User: The target is an ABM domain-containing protein from Alphaproteobacteria: MSILANHISIVTVTYANKAEAIASQALAETMMEKIALDNGCSRVRCYLSGESTRMILFEYQNEESQKKVVESLIEYSKIHSEAFQIKMNTVRGKLLSDSFKEK

The starting binder is a nanobody: QVQLVESGGGLVQAGGSLRLSCAASGSTSGIFLMGWYRQAPGKQRDFLAVIISNGRTLYADSVKGRFTISRDNAKNTAYLQMNSLKVEDTAVYYCAAILVDDRVRLYWGQGTQVTVSS

Backbone model:
């Protein structure tokens, strides 16, 4: 890769029920992921943990891109939290190593 | 701009049924999902059911098997069929719609009262 994604945000969103988690993932695939990628995010990966927790990994080149993406998602986040009962936690990190298996 | 109007609420005896309707009007192209929520006095608003633009329906565990959400695309109307009603289903029922185009927007109806008597 010619440009490294040196920063990550891990957002954990816990829903009151599985149906809300699934509906929220469908909305994310339609809109949130596009907003993030258009505004400086290098990669978005969404995971289901248990039945009603989404884990969202955002990768960024730098802190400036991270700030822009957070700003671009403010309206989305308001809609998301208004429509669904959520508890949200965000952890940020900086890349220490990058190992992978090629195919 | 979208407007949502609920109808079909009222008083019903426990064990009975009601069908709620939510008519969407205005710029309704781009509706990504329509959903039903309810709020009892002193409680947070609860998610009940959604129907997504691809036809998928999803339900909260508390109403699964008793409530059915459906949609008539020609009328831009969502329905909530509520069977085997219980006193604890008493609440104001709200319709919501999420629209996706260049932005994400959320619209709420005014609410319709459902009262289940024992």
């Amino acid at each position: 890769m010619s440009i490294l994604a040196n920063h990550i945000s891990i957002v954990t969103v816990t829903y009151a029920n599985k149906a809300e988690a699934i509906a929220s993932q469908a909305l994310a695939e339609t809109m949130m992921e596009k907003i993030a990628l258009d505004n400086g995010c290098s990669r978005v990966r969404c995971y289901l943990s248990g039945e009603s927790t989404r884990m969202i990994l955002f990768e960024y080149q730098n802190e400036e891109s991270q700030k822009k993406v957070v700003e671009s998602l403010i309206e989305y986040s308001k809609i998301h939290s208004e429509a669904f009962q959520i508890k949200m936690n965000t952890v940020r990190g900086k890349l220490l190593s990058d190992s992978f298996k090629e195919k | 701009q979208v407007q949502l109007v609920e109808s079909g609420g009222g008083l019903v005896q426990a064990g009975g049924s009601l069908r709620l309707s939510c008519a969407a009007s205005g710029s309704t192209s781009g509706i990504f999902l329509m959903g039903w929520y309810r709020q009892a006095p002193g409680k947070q608003r609860d998610f009940l059911a959604v129907i997504i633009s691809n036809g998928r329906t999803l339900y909260a565990d508390s109403v699964k098997g008793r409530f059915t959400i459906s949609r008539d695309n020609a009328k831009n109307t969502a329905y909530l069929q509520m069977n085997s009603l219980k006193v604890e289903d008493t609440a104001v029922y709200y319709c919501a719609a999420i629209l996706v185009d260049d932005r994400v927007r959320l619209y709420w109806g005014q609410g319709t009262q459902v009262t289940v008597s024992s």

Where do they meet?

Reply: The site is mostly helical, spanning target residues Ala19 to Met31 and Glu75 to Ala83. The binder covers this largely nonpolar surface with Phe32 in CDR1, Leu58 in CDR2, Ile98, Val100, Val104 and Leu106 in CDR3, and framework Phe47. Its Arg103, Tyr37 and Trp108 add polar contacts. Numbering is sequential along each chain, not an antibody scheme.

All structures and binding changes here are computed predictions, not measurements. Each candidate carries substitutions in the best binder so far, called the parent, and is compared with it.

User: Should I expect Ser53Asn to boost binding?

Reply: No, expect no real change. Neither serine nor asparagine at this CDR2 position keeps a steady contact with the target, so the exchange probably has little to act on. The parent stays.

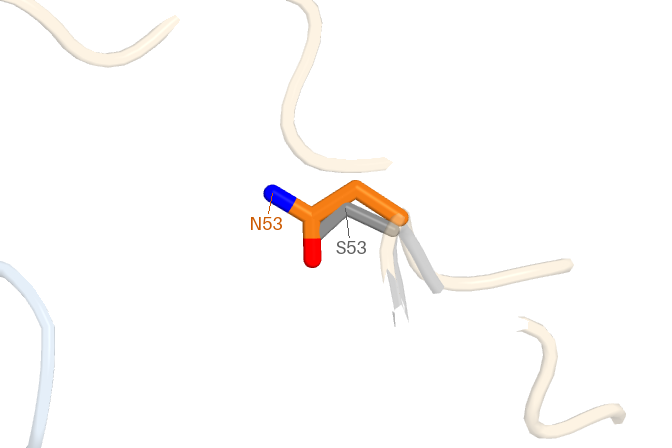
Close-up of Ser53Asn, with no target residue near enough to draw; in the close-ups, old side chains are gray, new ones orange and target residues blue. The close-ups each come from a single predicted structure, whose polar contacts are dashed; only those that persist from model to model count as bonds in the text.

User: Should a candidate with Leu58Ile and Val100Asn bind worse than the parent?

Reply: Yes, it is predicted to be worse, and is dropped. Leu58 rests against target Ala19, Ile22 and Ala23, whereas isoleucine misses Ala19. Val100 meets target Thr30 and Met31, but polar asparagine keeps only Met31. Nearby, binder Phe32 trades target Ala26 for Met31, while binder Phe47 gains Ala23 and Ile52 gains Ala26. Thinner nonpolar coverage at the substituted positions may explain the decline, but neither can be blamed alone.

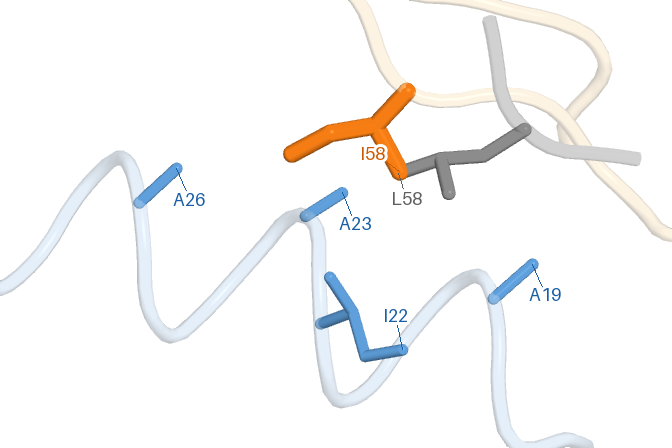
Close-up of Leu58Ile with target Ala19, Ile22, Ala23 and Ala26.

User: Rank Leu106Phe against the parent: which binds more strongly?

Reply: The parent, by a large predicted margin, so it stays. Leu106 in CDR3 lies against target Ile79 and Glu82. Phenylalanine leaves both and only grazes target Ala23 and Ala26, and binder Phe47 loses target Ala19. The rigid ring probably cannot fit where leucine sits.

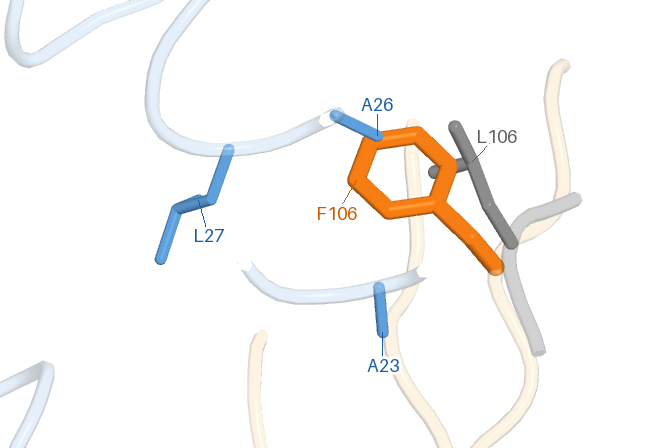
Close-up of Leu106Phe, the old binder laid onto the new pose, with target Ala23, Ala26 and Leu27.

User: Is Phe32Ile likely to improve binding?

Reply: No, expect a steep decline, which rules it out. Phe32 spreads across target Ala26, Leu27 and Thr30, and with isoleucine the binder cannot be placed reliably. A smaller aliphatic side chain, though still hydrophobic, may be unable to replace the ring's broad face.

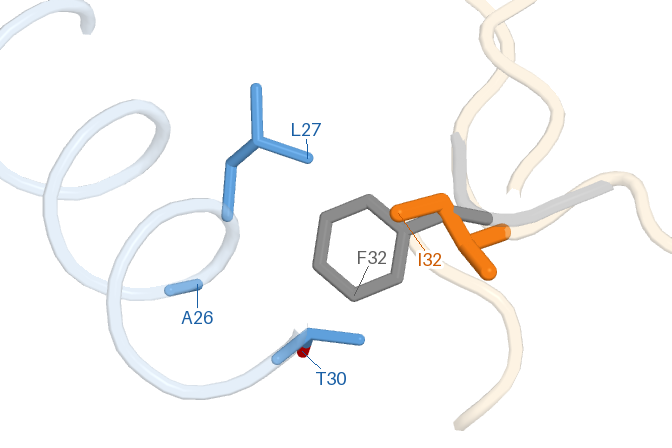
Close-up of Phe32Ile, the candidate laid onto the earlier design's pose, with target Ala26, Leu27 and Thr30.

User: In deciding what to keep, should I expect Val104Ile to bind worse than the parent?

Reply: No, it is predicted to bind better, and becomes the parent. Val104 in CDR3 touches target Met31, Tyr76 and Ile79. Isoleucine keeps these and also reaches Leu27 and Glu75, while binder Leu106 picks up target Ala83. The extra carbon seems to fill spare room between the target's helices while preserving valine's branched shape.

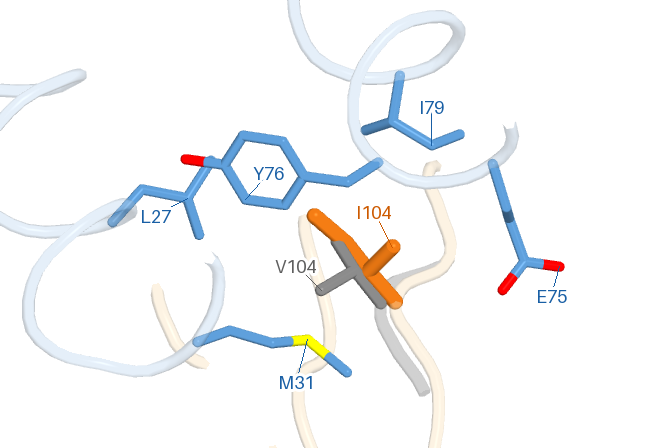
Close-up of Val104Ile with target Leu27, Met31, Glu75, Tyr76 and Ile79.

User: Which binds more strongly, Arg105Ser or the parent?

Reply: Neither; they look equivalent in the predictions, so the parent stays. Although its CDR3 neighbours sit in the interface, position 105 only brushes target Ile79, as arginine or serine. Its length and charge appear to matter little.

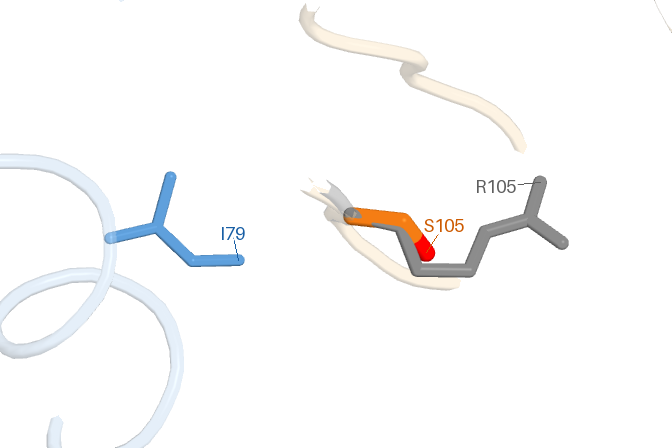
Close-up of Arg105Ser with target Ile79.

User: Should Phe32Leu together with Leu106Thr boost binding?

Reply: No, expect a large decline; the pair is discarded. In the parent, Phe32 covers target Ala26, Leu27 and Thr30, and Leu106 covers target Ile79, Glu82 and Ala83. The candidate has no trustworthy pose. Losing the ring and making position 106 shorter and more polar could weaken both sides of the site, though their shares cannot be separated.

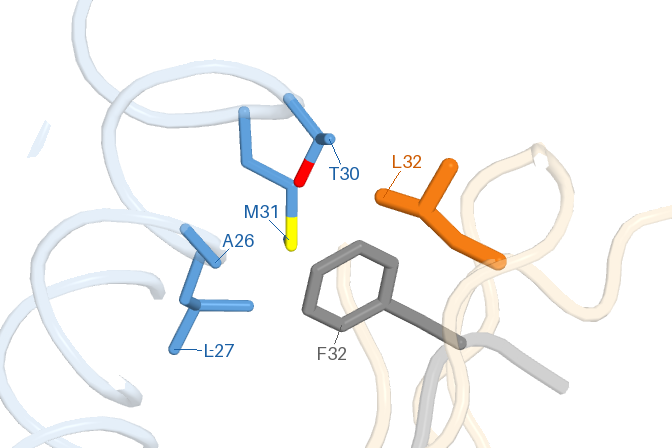
Close-up of Phe32Leu with target Ala26, Leu27, Thr30 and Met31.

User: Would Val100His bind worse than the parent?

Reply: Yes, far worse by prediction, so valine stays. Val100 sits against target Thr30 and Met31, but histidine holds no steady contact and the binder adopts a different pose. A bigger, more polar ring probably suits this spot poorly.

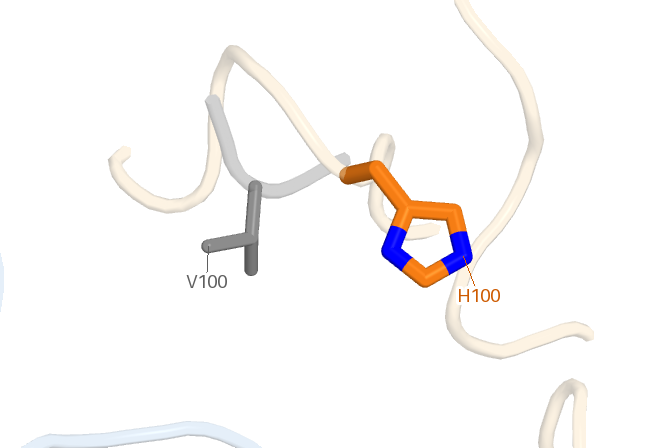
Close-up of Val100His, the old binder laid onto the new pose, with no target residue near enough to draw.

User: How does Leu58Lys with Ile98Arg rank against the parent?

Reply: The parent is predicted to bind far more strongly, and remains. Its Leu58 contacts target Ala19, Ile22 and Ala23, and its Ile98 contacts target Leu27. With lysine and arginine, no dependable pose emerges. Burying long, charged side chains against nonpolar surface is a plausible cost, but either substitution or both could be responsible.

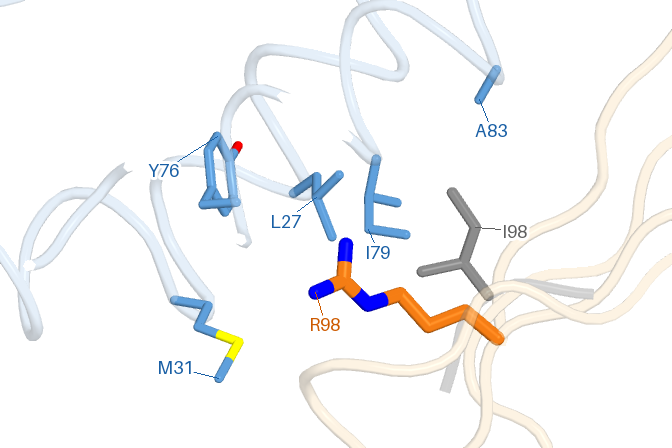
Close-up of Ile98Arg, the candidate laid onto the earlier design's pose, with target Leu27, Met31, Tyr76, Ile79 and Ala83.

User: Should I expect Leu99Thr to strengthen binding?

Reply: Yes, a boost is predicted, and this becomes the parent. Neither leucine nor threonine at this CDR3 position touches the target steadily, so the contacts do not explain the gain. An effect on the loop's shape is possible, but only a guess.

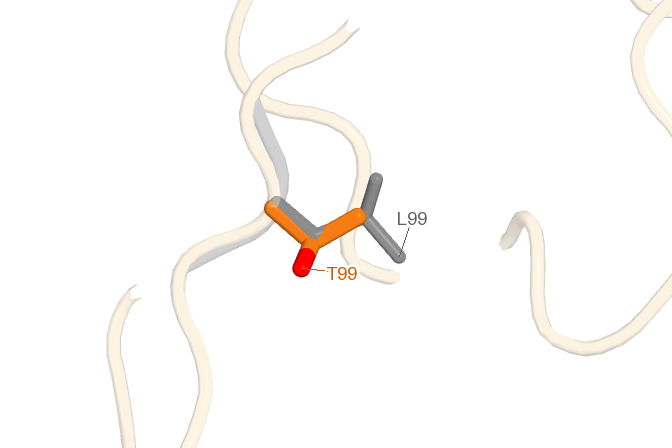
Close-up of Leu99Thr, with no target residue near enough to draw.

User: Should the Tyr59Asn candidate bind worse than the parent?

Reply: No, it is predicted to be about the same, and the parent stays. Both side chains at this CDR2 position merely skim target Ala19, so the aromatic ring probably adds little there.

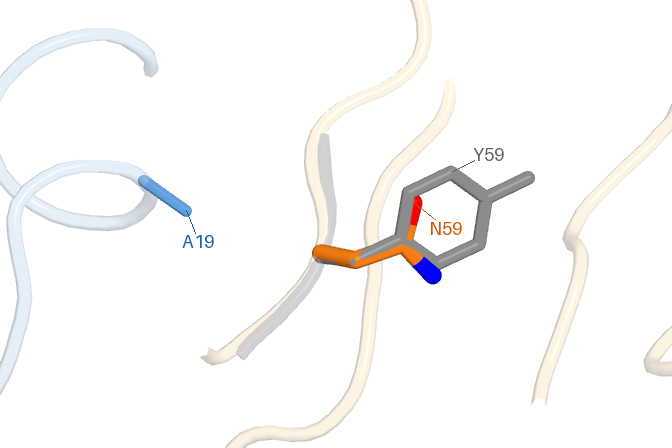
Close-up of Tyr59Asn with target Ala19.

User: Rank Ser53Asn plus Arg56Glu against the parent.

Reply: The candidate appears stronger in the predictions and takes over as parent. In CDR2, position 53 still has no steady target contact, and position 56 only grazes target Ile22 before and after. Binder Ile104 actually loses its contact with target Met31, so the contacts do not account for the improvement. Ser53Asn alone makes no clear difference in the starting binder, which hints at the charge reversal, but Arg56Glu is not tested alone.

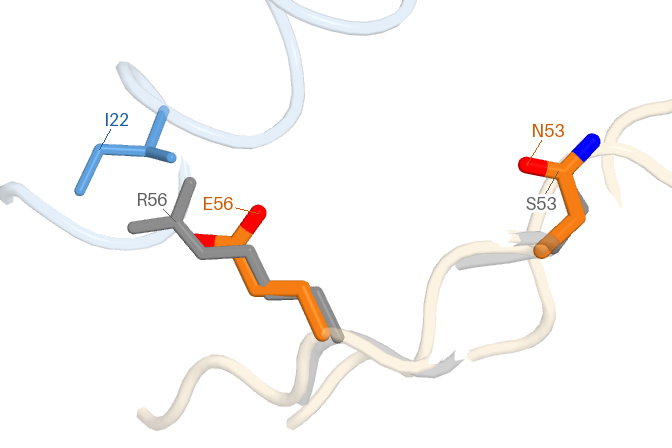
Close-up of Arg56Glu and Ser53Asn with target Ile22.

User: Is a boost likely from Leu58Pro?

Reply: No, expect about the same binding, so leucine stays. Proline keeps target Ala19 and Ile22 but lets go of Ala23, while binder Ile52 settles against target Ala23 and Ala26. Proline's nonpolar ring and this help from a neighbour may together make up for the missing leucine.

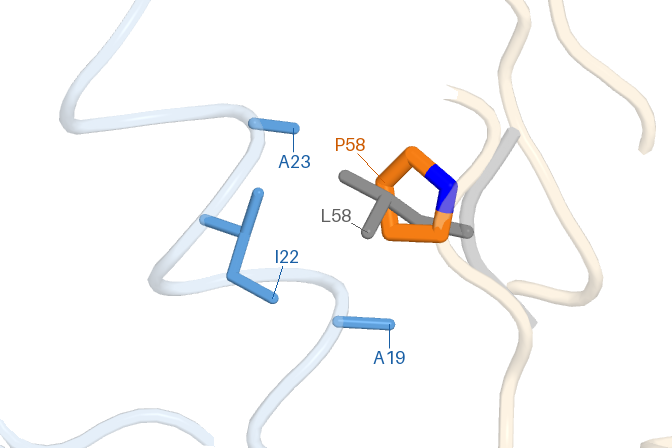
Close-up of Leu58Pro with target Ala19, Ile22 and Ala23.

User: Should Ile104Trp bind worse than the parent?

Reply: Yes, it is predicted to be much worse, and is set aside. Ile104 nestles among target Leu27, Tyr76 and Ile79, whereas tryptophan leaves the binder without a credible pose. The space that accepts one carbon more than valine is probably too small for a double ring.

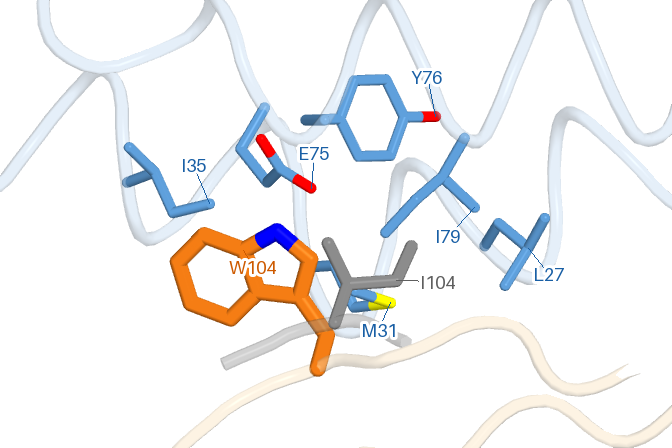
Close-up of Ile104Trp with target Leu27, Met31, Ile35, Glu75, Tyr76 and Ile79.

User: Which is the stronger binder, Asp102Gly or the parent?

Reply: Neither; they are predicted to be about equal, and the parent stays. This CDR3 position has only a glancing contact with target Met31 either way, so the acidic side chain seems dispensable.

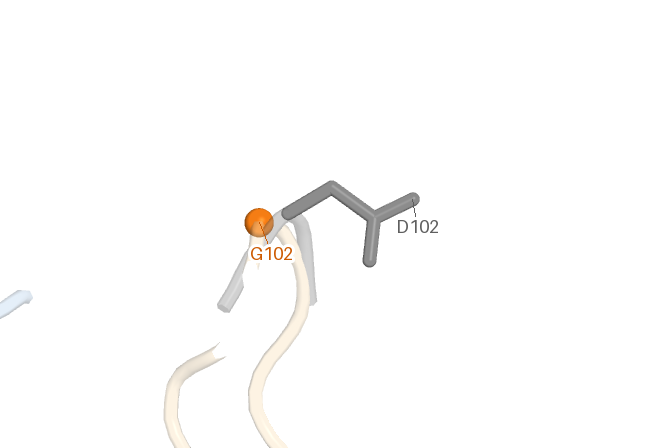
Close-up of Asp102Gly, with no target residue near enough to draw.

User: Should I expect Ile52Leu to boost binding?

Reply: No, expect no real change; isoleucine stays. Ile52 in CDR2 lightly touches target Ala23 and Ala26, and leucine brushes only Ala26. Rearranging the branches of such a peripheral side chain probably changes little buried surface.

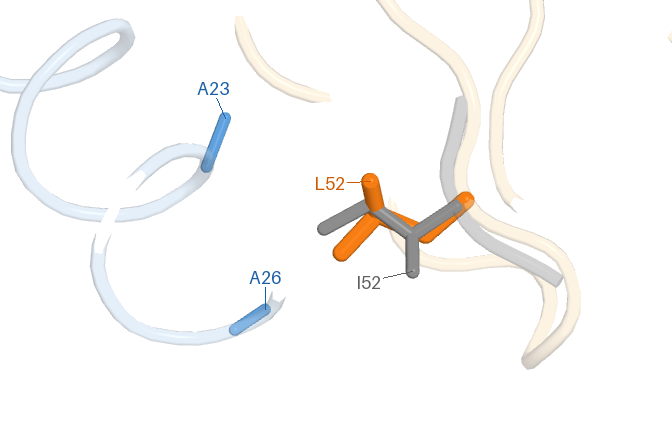
Close-up of Ile52Leu with target Ala23 and Ala26.

User: Would the Leu58Ser candidate bind worse than the parent?

Reply: Yes, it is predicted to be worse, and is not kept. Serine retains target Ala19 but loses Ile22 and Ala23. Elsewhere, binder Arg45 gains a backbone hydrogen bond to target Gln85, binder Val50 meets target Ala23, and binder Arg103 presses against target Glu75, apparently without compensating. Since proline is tolerated and keeps Ile22, nonpolar coverage of that residue may be what serine lacks.

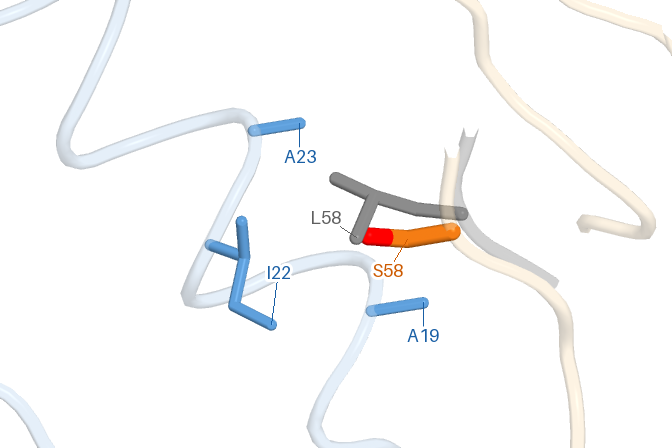
Close-up of Leu58Ser with target Ala19, Ile22 and Ala23.

User: Which design is best overall?

Reply: The one carrying Ser53Asn, Arg56Glu, Leu99Thr and Val104Ile, which has a confidently modelled interface and is predicted to bind far better than the start: QVQLVESGGGLVQAGGSLRLSCAASGSTSGIFLMGWYRQAPGKQRDFLAVIINNGETLYADSVKGRFTISRDNAKNTAYLQMNSLKVEDTAVYYCAAITVDDRIRLYWGQGTQVTVSS

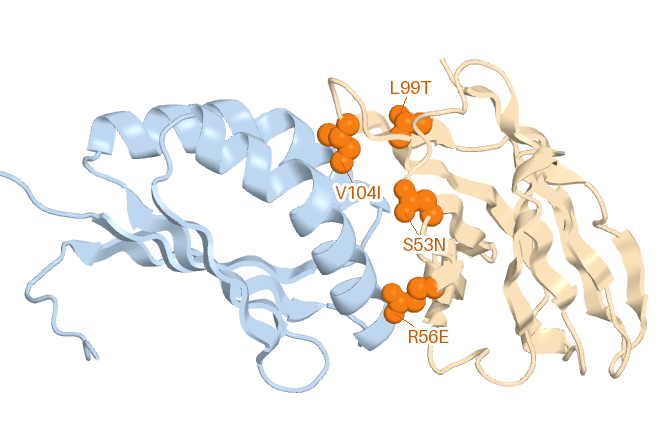
The whole final complex, with the target pale blue, the binder pale orange and the side chains that differ from the start as orange spheres.

User: What does this target want from a binder?

Reply: The predictions favor closely fitted nonpolar side chains. On the binder, that means aromatic Phe32 over target Ala26, Leu27 and Thr30, compact Val100 against Thr30 and Met31, and Ile98 against Leu27. Isoleucine is favored at 104, among target Leu27, Tyr76 and Ile79, and leucine at 106, against Ile79, Glu82 and Ala83. Position 58 takes leucine or proline over target Ala19 and Ile22.

Several contacts persist without being tested by substitution. Binder Arg103 forms a salt bridge with target Glu75, Trp108 hydrogen-bonds to target Glu82, and Tyr37 to the backbone of target Ala83. Binder Phe47 lies against target Ala19, Glu20 and Phe84.

The predictions also favor Thr99 and the Asn53 and Glu56 pair, for reasons the contacts leave open, while binder positions 52, 59, 102 and 105 tolerate the substitutions tried. They argue against bulky rings at 100, 104 or 106, losing the ring at 32, serine at 58, and positive charges placed together at 58 and 98.